# Recognition of Rhodocoxin by a Helical Minibinder

Rhodocoxin is a bacterial ferredoxin, a small iron-sulfur protein that carries electrons.

Target sequence: MPYVIYTHPNGERKEVEIPLGQNLMLGATAHGIDGIHGDCGGAMSCATCHVIIDDAFAALLPAPDDTENQMLDFTAAPREANSRLSCQIVMSDVLDGIAVRVADSQV

Starting sequence of the 70-residue minibinder: PSQAQKIRAKRRLGREIGRRSVENGVSERRSLLIARHIARIIARKLGSAELGREFYEAVAETVRRLKAAQ

Modelled complex:
């Protein structure tokens, strides 16, 4: 089973198993990861699923599409170089073990 | 870019967000609440209540139109 490592702003880490094809926002909310809100189910309309991808995995992700790129400028926490909306990251074999940091705030 | 170009860009973004909200089964009420939140952030970061409003209105118009067609 593929997995994700979510690191919270206080440094607490949780490993969560996420099946292939599930997005990281849904995986986080299904496993009670604080600080990621799944209100929009992948629509990006909430911008409340902001994570920062670890450098080891950032190059393995496709670049955000135009819509995600624009929405990342309006997340509650400031955009960083590796910021993504976790609803746009779908678990795959190459992303197994991906490490992400939960943004400091989502609202 | 001119103010008109900025407005067109925010309306385009709002239409796309609205379309994706309907596509993903988000209720109209929830979509509009979220859009209002984002619109406030847009207005603050870009210093323009108009740009925030145009984004919100494009989301609302799109969501209402697409849900009425279903």
């Amino acid at each position: 089973m593929p997995y994700v490592i979510y690191t919270h702003p206080n440094g607490e880490r949780k490993e969560v198993e996420i099946p292939l094809g599930q997005n990281l926002m849904l995986g986080a909310t299904a496993h009670g990861i604080d600080g990621i809100h799944g209100d929009c189910g992948g629509a990006m309309s909430c911008a409340t699923c902001h994570v920062i991808i670890d450098d080891a995995f950032a190059a393995l992700l496709p670049a955000p599409d135009d819509t995600e790129n624009q929405m990342l400028d309006f997340t509650a926490a400031p955009r960083e170089a590796n910021s993504r909306l976790s609803c746009q990251i779908v678990m795959s074999d190459v992303l197994d073990g991906i490490a992400v940091r939960v943004a400091d705030s989502q609202v | 870019p001119s103010q008109a170009q900025k407005i067109r860009a925010k309306r385009r973004l709002g239409r796309e967000i609205g379309r994706r909200s309907v596509e993903n089964g988000v209720s109209e009420r929830r979509s509009l609440l979220i859009a209002r939140h984002i619109a406030r952030i847009i207005a603050r970061k870009l210093g323009s209540a108009e740009l925030g409003r145009e984004f919100y209105e494009a989301v609302a118009e799109t969501v209402r139109r697409l849900k009425a067609a279903q």

The site on the target comprises a loop from Asp39 to Ala47 and a helical surface bearing Thr67, Gln70, Met71, Asp73 and Phe74, together with Thr75, Ala76, Gln88, Gln106 and Val107. None of these binders has been made or assayed; all structures and effects on binding are predictions. Each round edits the binder and compares the variant with the working design, the best one so far.

## Round 1: p.Ile34Phe

Ile34, in the binder's second helix, rests against target Ser45 and Cys46. Replacing it with phenylalanine is predicted to stabilize the complex, and the edit is carried forward. Phe34 keeps both contacts and adds target Asp39 and Cys40, so its broad ring probably covers more of the loop than isoleucine can.

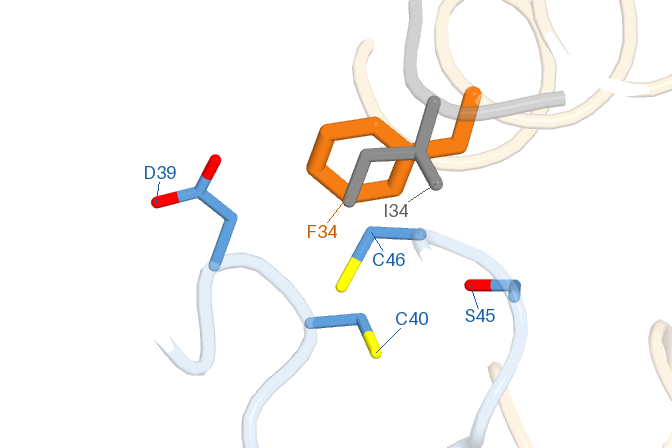
The p.Ile34Phe edit beside target Asp39, Cys40, Ser45 and Cys46, with the old side chain gray, the new one orange and target residues blue. Only one of the repeated predictions is pictured each time, with dashes for its possible hydrogen bonds; a bond that most other predictions lack is treated as absent in the text.

## Round 2: p.Leu13Thr

In the binder's first helix, Leu13 lies across target Thr67, Gln70 and Met71. With threonine here, the variant is far less likely to bind, by the model, and leucine stays. No reliable bound arrangement emerges. Threonine is shorter, more polar and less suited to a helix, and may leave this patch poorly covered.

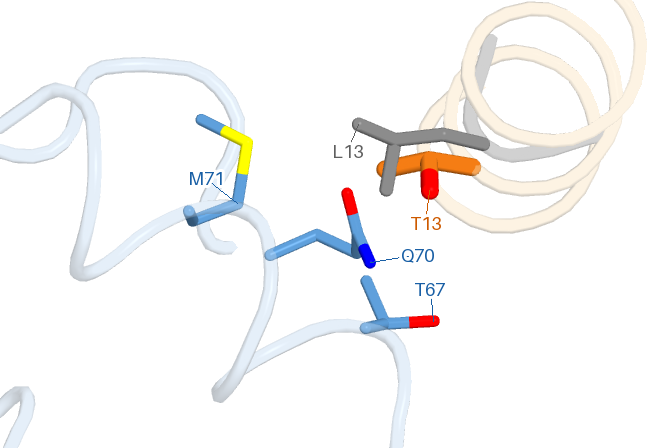
The p.Leu13Thr edit with target Thr67, Gln70 and Met71.

## Round 3: p.Lys45His

Lys45, in the working design's second helix, hydrogen-bonds to the backbone of target Asp73 and Thr75. Histidine is predicted to be damaging and is not kept. His45 lies against target Phe74 and makes neither bond. The lost bonds need not be the cause, since a rigid ring may simply fit awkwardly here.

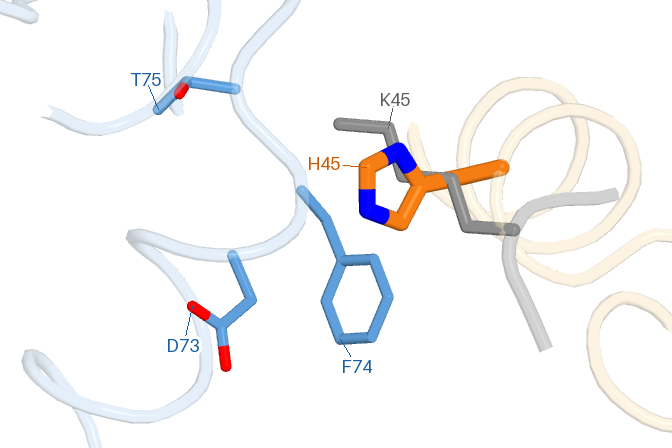
The p.Lys45His edit with target Asp73, Phe74 and Thr75.

## Round 4: p.Ile17Thr and p.Arg20Trp

Both positions lie in the binder's first helix. Ile17 touches target Met44, Ser45, Thr67 and Met71, while Arg20 meets target Ala43, Met44 and Thr67 and forms a salt bridge with Asp65. The pair of edits is predicted to destabilize the complex greatly, and both are dropped.

The variant cannot be placed on the target with confidence. Threonine may weaken a nonpolar bridge between the target's loop and helix, and tryptophan trades a flexible charge for rigid bulk, but their effects cannot be separated.

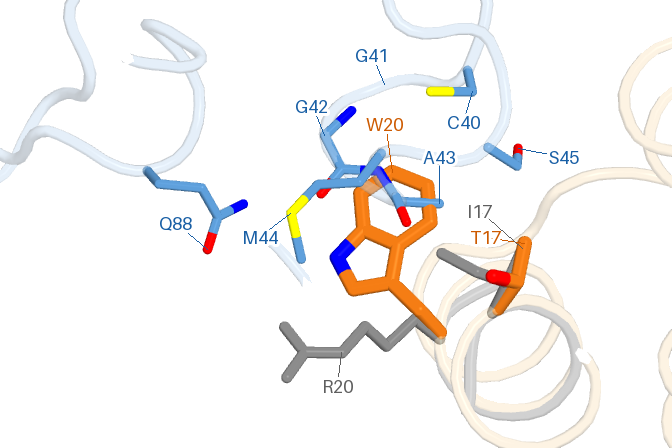
The p.Ile17Thr and p.Arg20Trp edits laid onto the earlier design's pose, with target Cys40 to Ser45 and Gln88.

## Round 5: p.Ile41Arg

Ile41, in the binder's second helix, contacts only target Phe74. The arginine variant is more likely to bind, by the model, and becomes the working design. Arg41 retains that contact, extends along target Thr75 and Ala76, and hydrogen-bonds to the Phe74 backbone. Its long hydrocarbon stem seems to preserve the packing while its polar tip finds a partner.

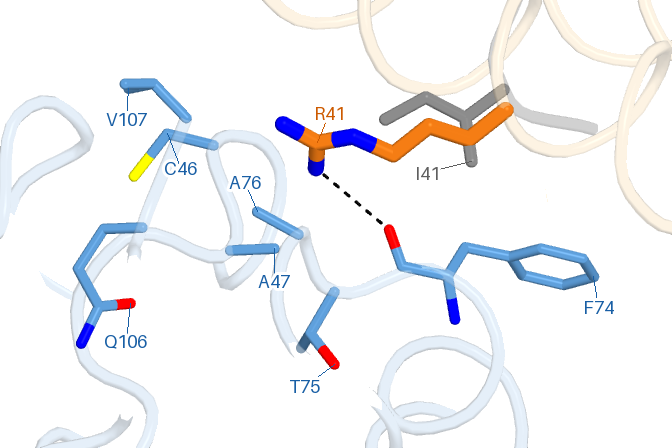
The p.Ile41Arg edit with target Cys46, Ala47, Phe74, Thr75, Ala76, Gln106 and Val107.

## Round 6: p.Lys10His and p.Ser21Arg

In the binder's first helix, Lys10 leans on target Phe74 and Ser21 hydrogen-bonds to target Ser45. Together the edits are predicted to be severely damaging, and the working design stands. There is no dependable bound structure to inspect. Arginine may be too large for the space serine occupies beside the target loop, although the histidine could also contribute.

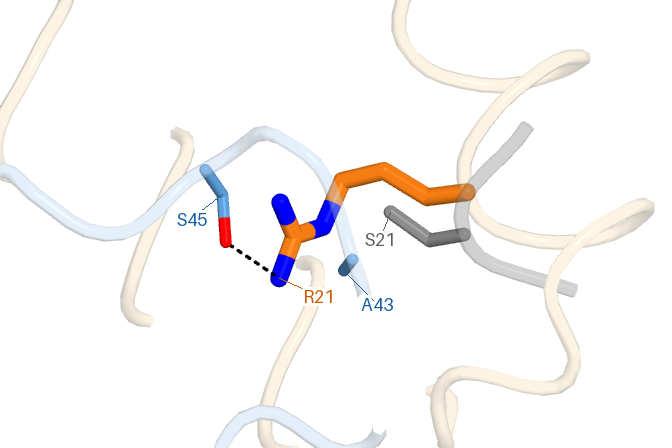
The p.Ser21Arg edit with target Ala43 and Ser45.

## Round 7: p.Asn24Phe

Asn24, late in the binder's first helix, touches target Ala43. Phenylalanine is predicted to be advantageous and joins the working design. Phe24 covers target Gly42 as well as Ala43. Meanwhile, binder Arg20 exchanges its salt bridge to target Asp65 and its contact with Thr67 for hydrogen bonds to the backbone of Gly42 and Ala43. Glycine leaves the backbone accessible to a flat ring, so the gain may reflect both added packing and the rearranged arginine.

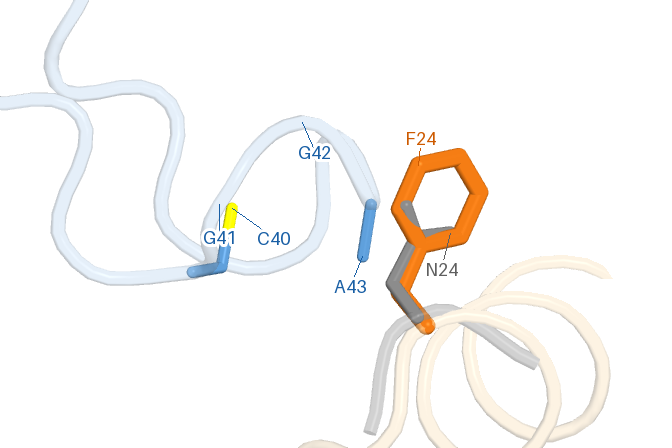
The p.Asn24Phe edit with target Cys40, Gly41, Gly42 and Ala43.

## Round 8: p.Ile38Leu

Ile38, in the binder's second helix, sits against target Met71. Its isomer leucine is predicted to destabilize the complex and is set aside. Leu38 reaches target Ser45 as well, but binder Ile17 loses touch with target Thr67, and binder Lys45 loses its bond to target Asp73. The different branching may nudge the surrounding interface out of place.

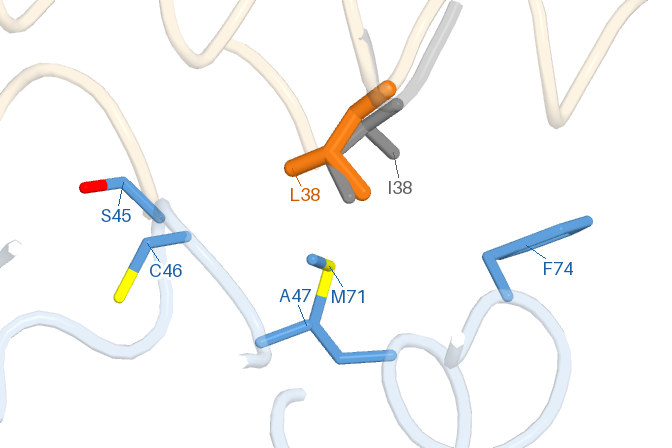
The p.Ile38Leu edit with target Ser45, Cys46, Ala47, Met71 and Phe74.

## Round 9: p.Ser21Asp and p.Phe55Tyr

Binder Ser21 hydrogen-bonds to target Ser45, whereas Phe55, in the binder's third helix, has no lasting target contact. The double variant is more likely to bind, by the model, and both edits are retained. Asp21 keeps the bond to Ser45, and Tyr55 just grazes target Met71. A carboxylate may accept that bond more strongly, and tyrosine may help at the interface margin, but neither edit can be credited alone.

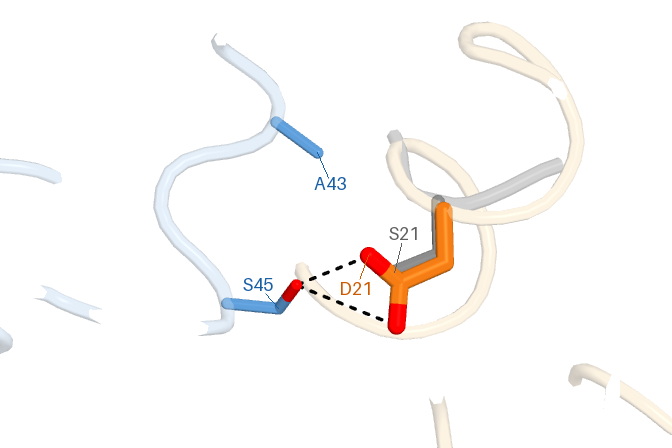
The p.Ser21Asp edit with target Ala43 and Ser45.

## Round 10: p.Lys10Ile and p.Ile17Leu

Binder Lys10 touches target Phe74, and binder Ile17 spans target Met44, Ser45, Thr67 and Met71. The edits are predicted to be tolerated, with no clear gain, so the working design is unchanged. Leu17 keeps the same partners, Ile10 makes no persistent contact, and binder Phe34 parts from target Ser45. Leucine appears to supply similar nonpolar bulk and the lysine contact looks dispensable, though opposing effects could cancel.

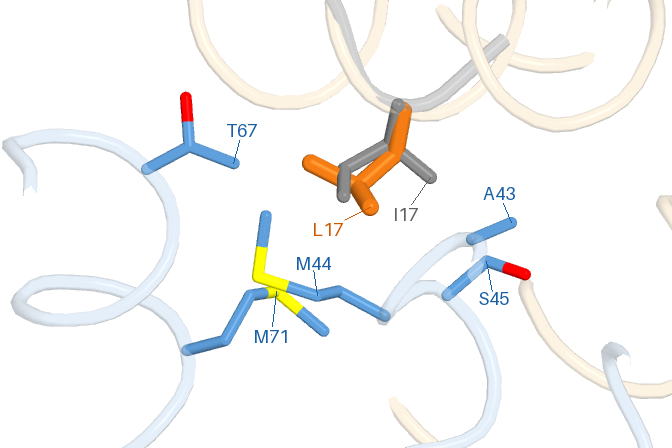
The p.Ile17Leu edit with target Ala43, Met44, Ser45, Thr67 and Met71.

## Round 11: p.Phe24Ser

Binder Phe24 covers target Gly42 and Ala43. Serine leaves the design less likely to bind, by the model, and phenylalanine remains. Ser24 only brushes Ala43, and binder Arg20 returns to target Asp65 and Thr67, giving up its backbone bonds. This reversal of round 7 suggests that the ring both packs against the loop and steers the arginine.

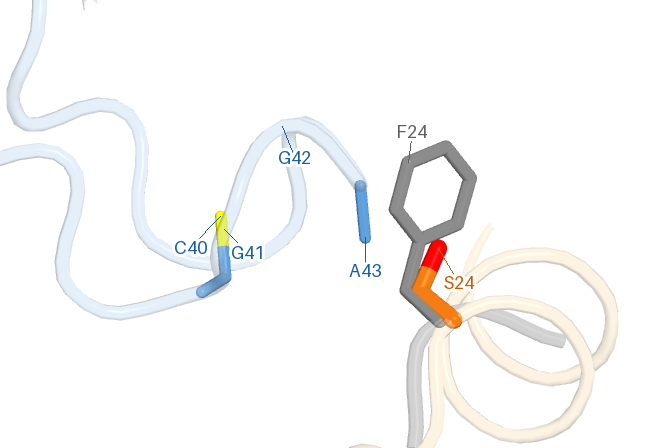
The p.Phe24Ser edit with target Cys40, Gly41, Gly42 and Ala43.

## Round 12: p.Arg41Lys and p.Ile42Phe

Binder Arg41 runs along target Phe74, Thr75 and Ala76 and bonds to the Phe74 backbone; its neighbor Ile42 also touches Phe74. The combination is predicted to be damaging and is discarded.

Both new residues touch Phe74, and Lys41 keeps the bond but loses Thr75 and Ala76. Binder Ile38 gains contact with Phe74 while binder Lys10 and Lys45 stop packing against it, Lys10 bonding to target Gln70 instead. Reduced coverage by lysine or crowding by the new ring could be responsible.

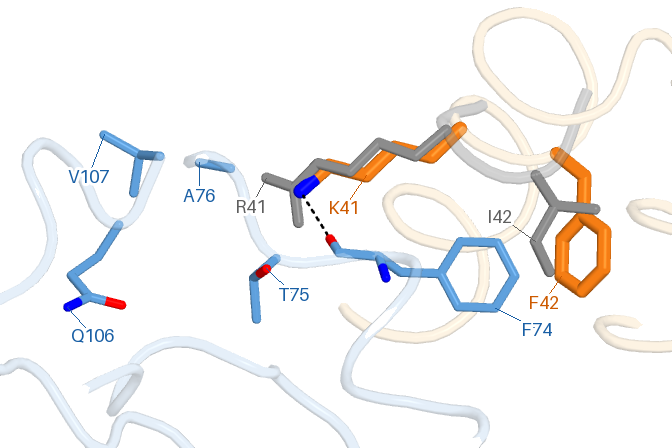
The p.Arg41Lys and p.Ile42Phe edits with target Phe74, Thr75, Ala76, Gln106 and Val107.

## Round 13: p.Tyr55Ile

Binder Tyr55 makes only glancing contact with target Met71. Isoleucine is predicted to destabilize the complex greatly, so tyrosine stays. Ile55 has no consistent target partner, and so small a change in contacts does not explain the result. An aromatic ring here may support the binder's own fold.

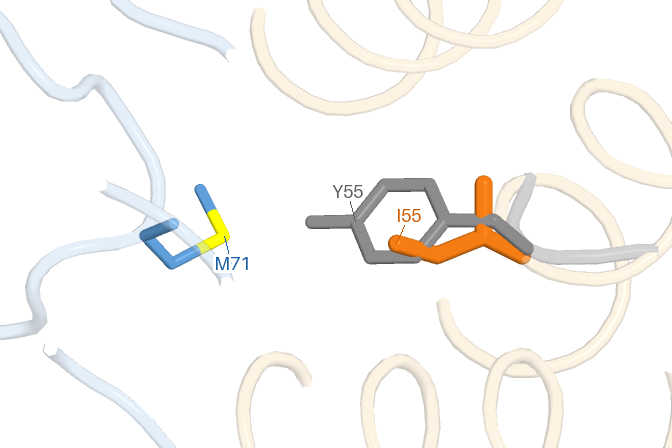
The p.Tyr55Ile edit with target Met71.

## Round 14: p.Lys45Gly

Binder Lys45 bonds to the backbone of target Asp73 and Thr75 and now also touches Phe74. Glycine is predicted to be tolerated, with essentially no change, and is not adopted. Gly45 maintains none of these contacts, which suggests that they contribute little and that histidine's penalty in round 3 comes from the ring itself.

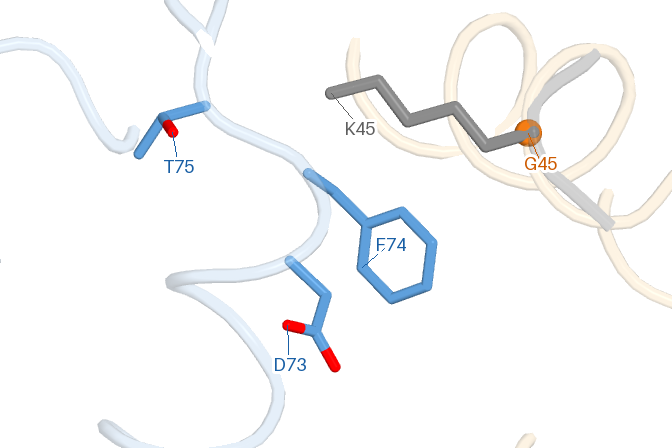
The p.Lys45Gly edit with target Asp73, Phe74 and Thr75.

## Round 15: p.Ile42Val

Binder Ile42 abuts target Phe74. The valine variant is about as likely to bind, by the model, and isoleucine is kept. Val42 still reaches Phe74, so the extra carbon of isoleucine seems unnecessary.

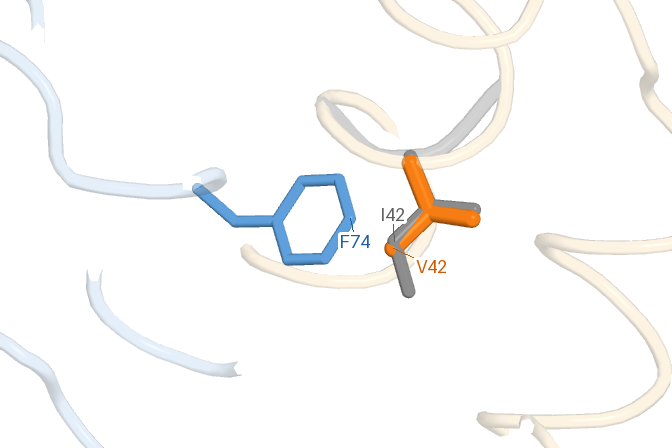
The p.Ile42Val edit with target Phe74.

## Round 16: p.Lys45Asn

Binder Lys45 again starts with bonds to target Asp73 and Thr75 and a contact with Phe74. Asparagine is predicted neither to stabilize nor to destabilize the complex appreciably, and lysine remains. Asn45 keeps the Asp73 backbone bond and the Phe74 contact, so the bond to Thr75 is probably expendable.

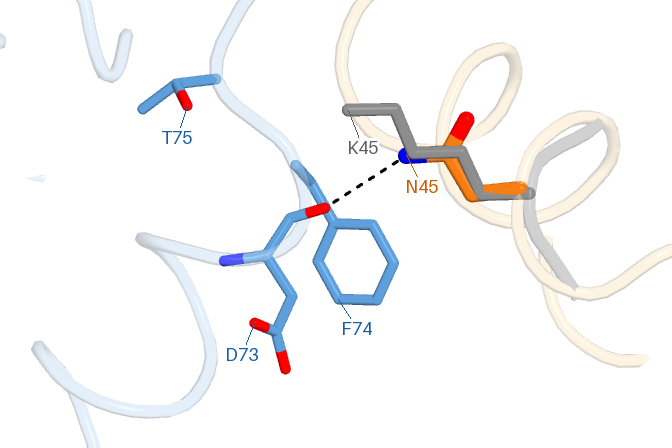
The p.Lys45Asn edit with target Asp73, Phe74 and Thr75.

## The resulting design and the target's preferences

The best design of the series carries p.Ser21Asp, p.Asn24Phe, p.Ile34Phe, p.Ile41Arg and p.Phe55Tyr. It is far more likely to bind than the starting design, by the model, and its interface is predicted with confidence.

Final sequence: PSQAQKIRAKRRLGREIGRRDVEFGVSERRSLLFARHIARRIARKLGSAELGREYYEAVAETVRRLKAAQ

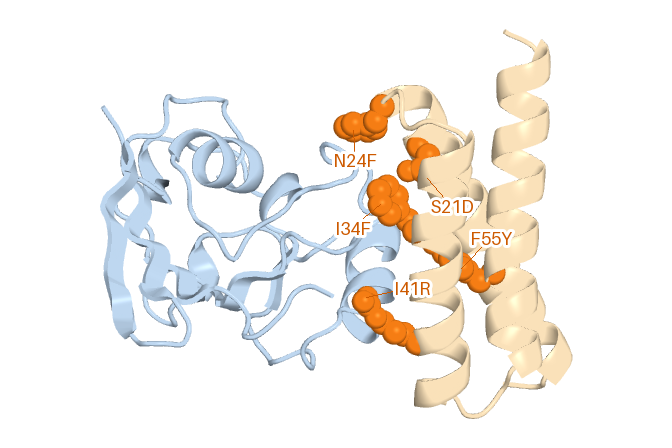
The whole final complex, with the target pale blue, the binder pale orange and side chains that differ from the start as orange spheres.

Against the target's Asp39 to Ala47 loop, the predictions favor phenylalanine at binder positions 24 and 34, accompanied by Arg20 bonding to the backbone and a small hydrogen-bonding residue at 21. Around target Thr67 and Met71, they favor aliphatic binder residues: leucine at 13, isoleucine or perhaps leucine at 17, and isoleucine at 38. Around target Phe74, they favor arginine at binder position 41 and accept isoleucine or valine at 42, while 45 can be lysine, asparagine or glycine. Binder position 55 appears to need an aromatic ring despite scant target contact.

The predictions disfavor threonine at binder position 13, serine at 24, leucine at 38, histidine at 45 and isoleucine at 55. They also weigh against binder Thr17 with Trp20, His10 with Arg21, and Lys41 with Phe42, each judged only as a pair.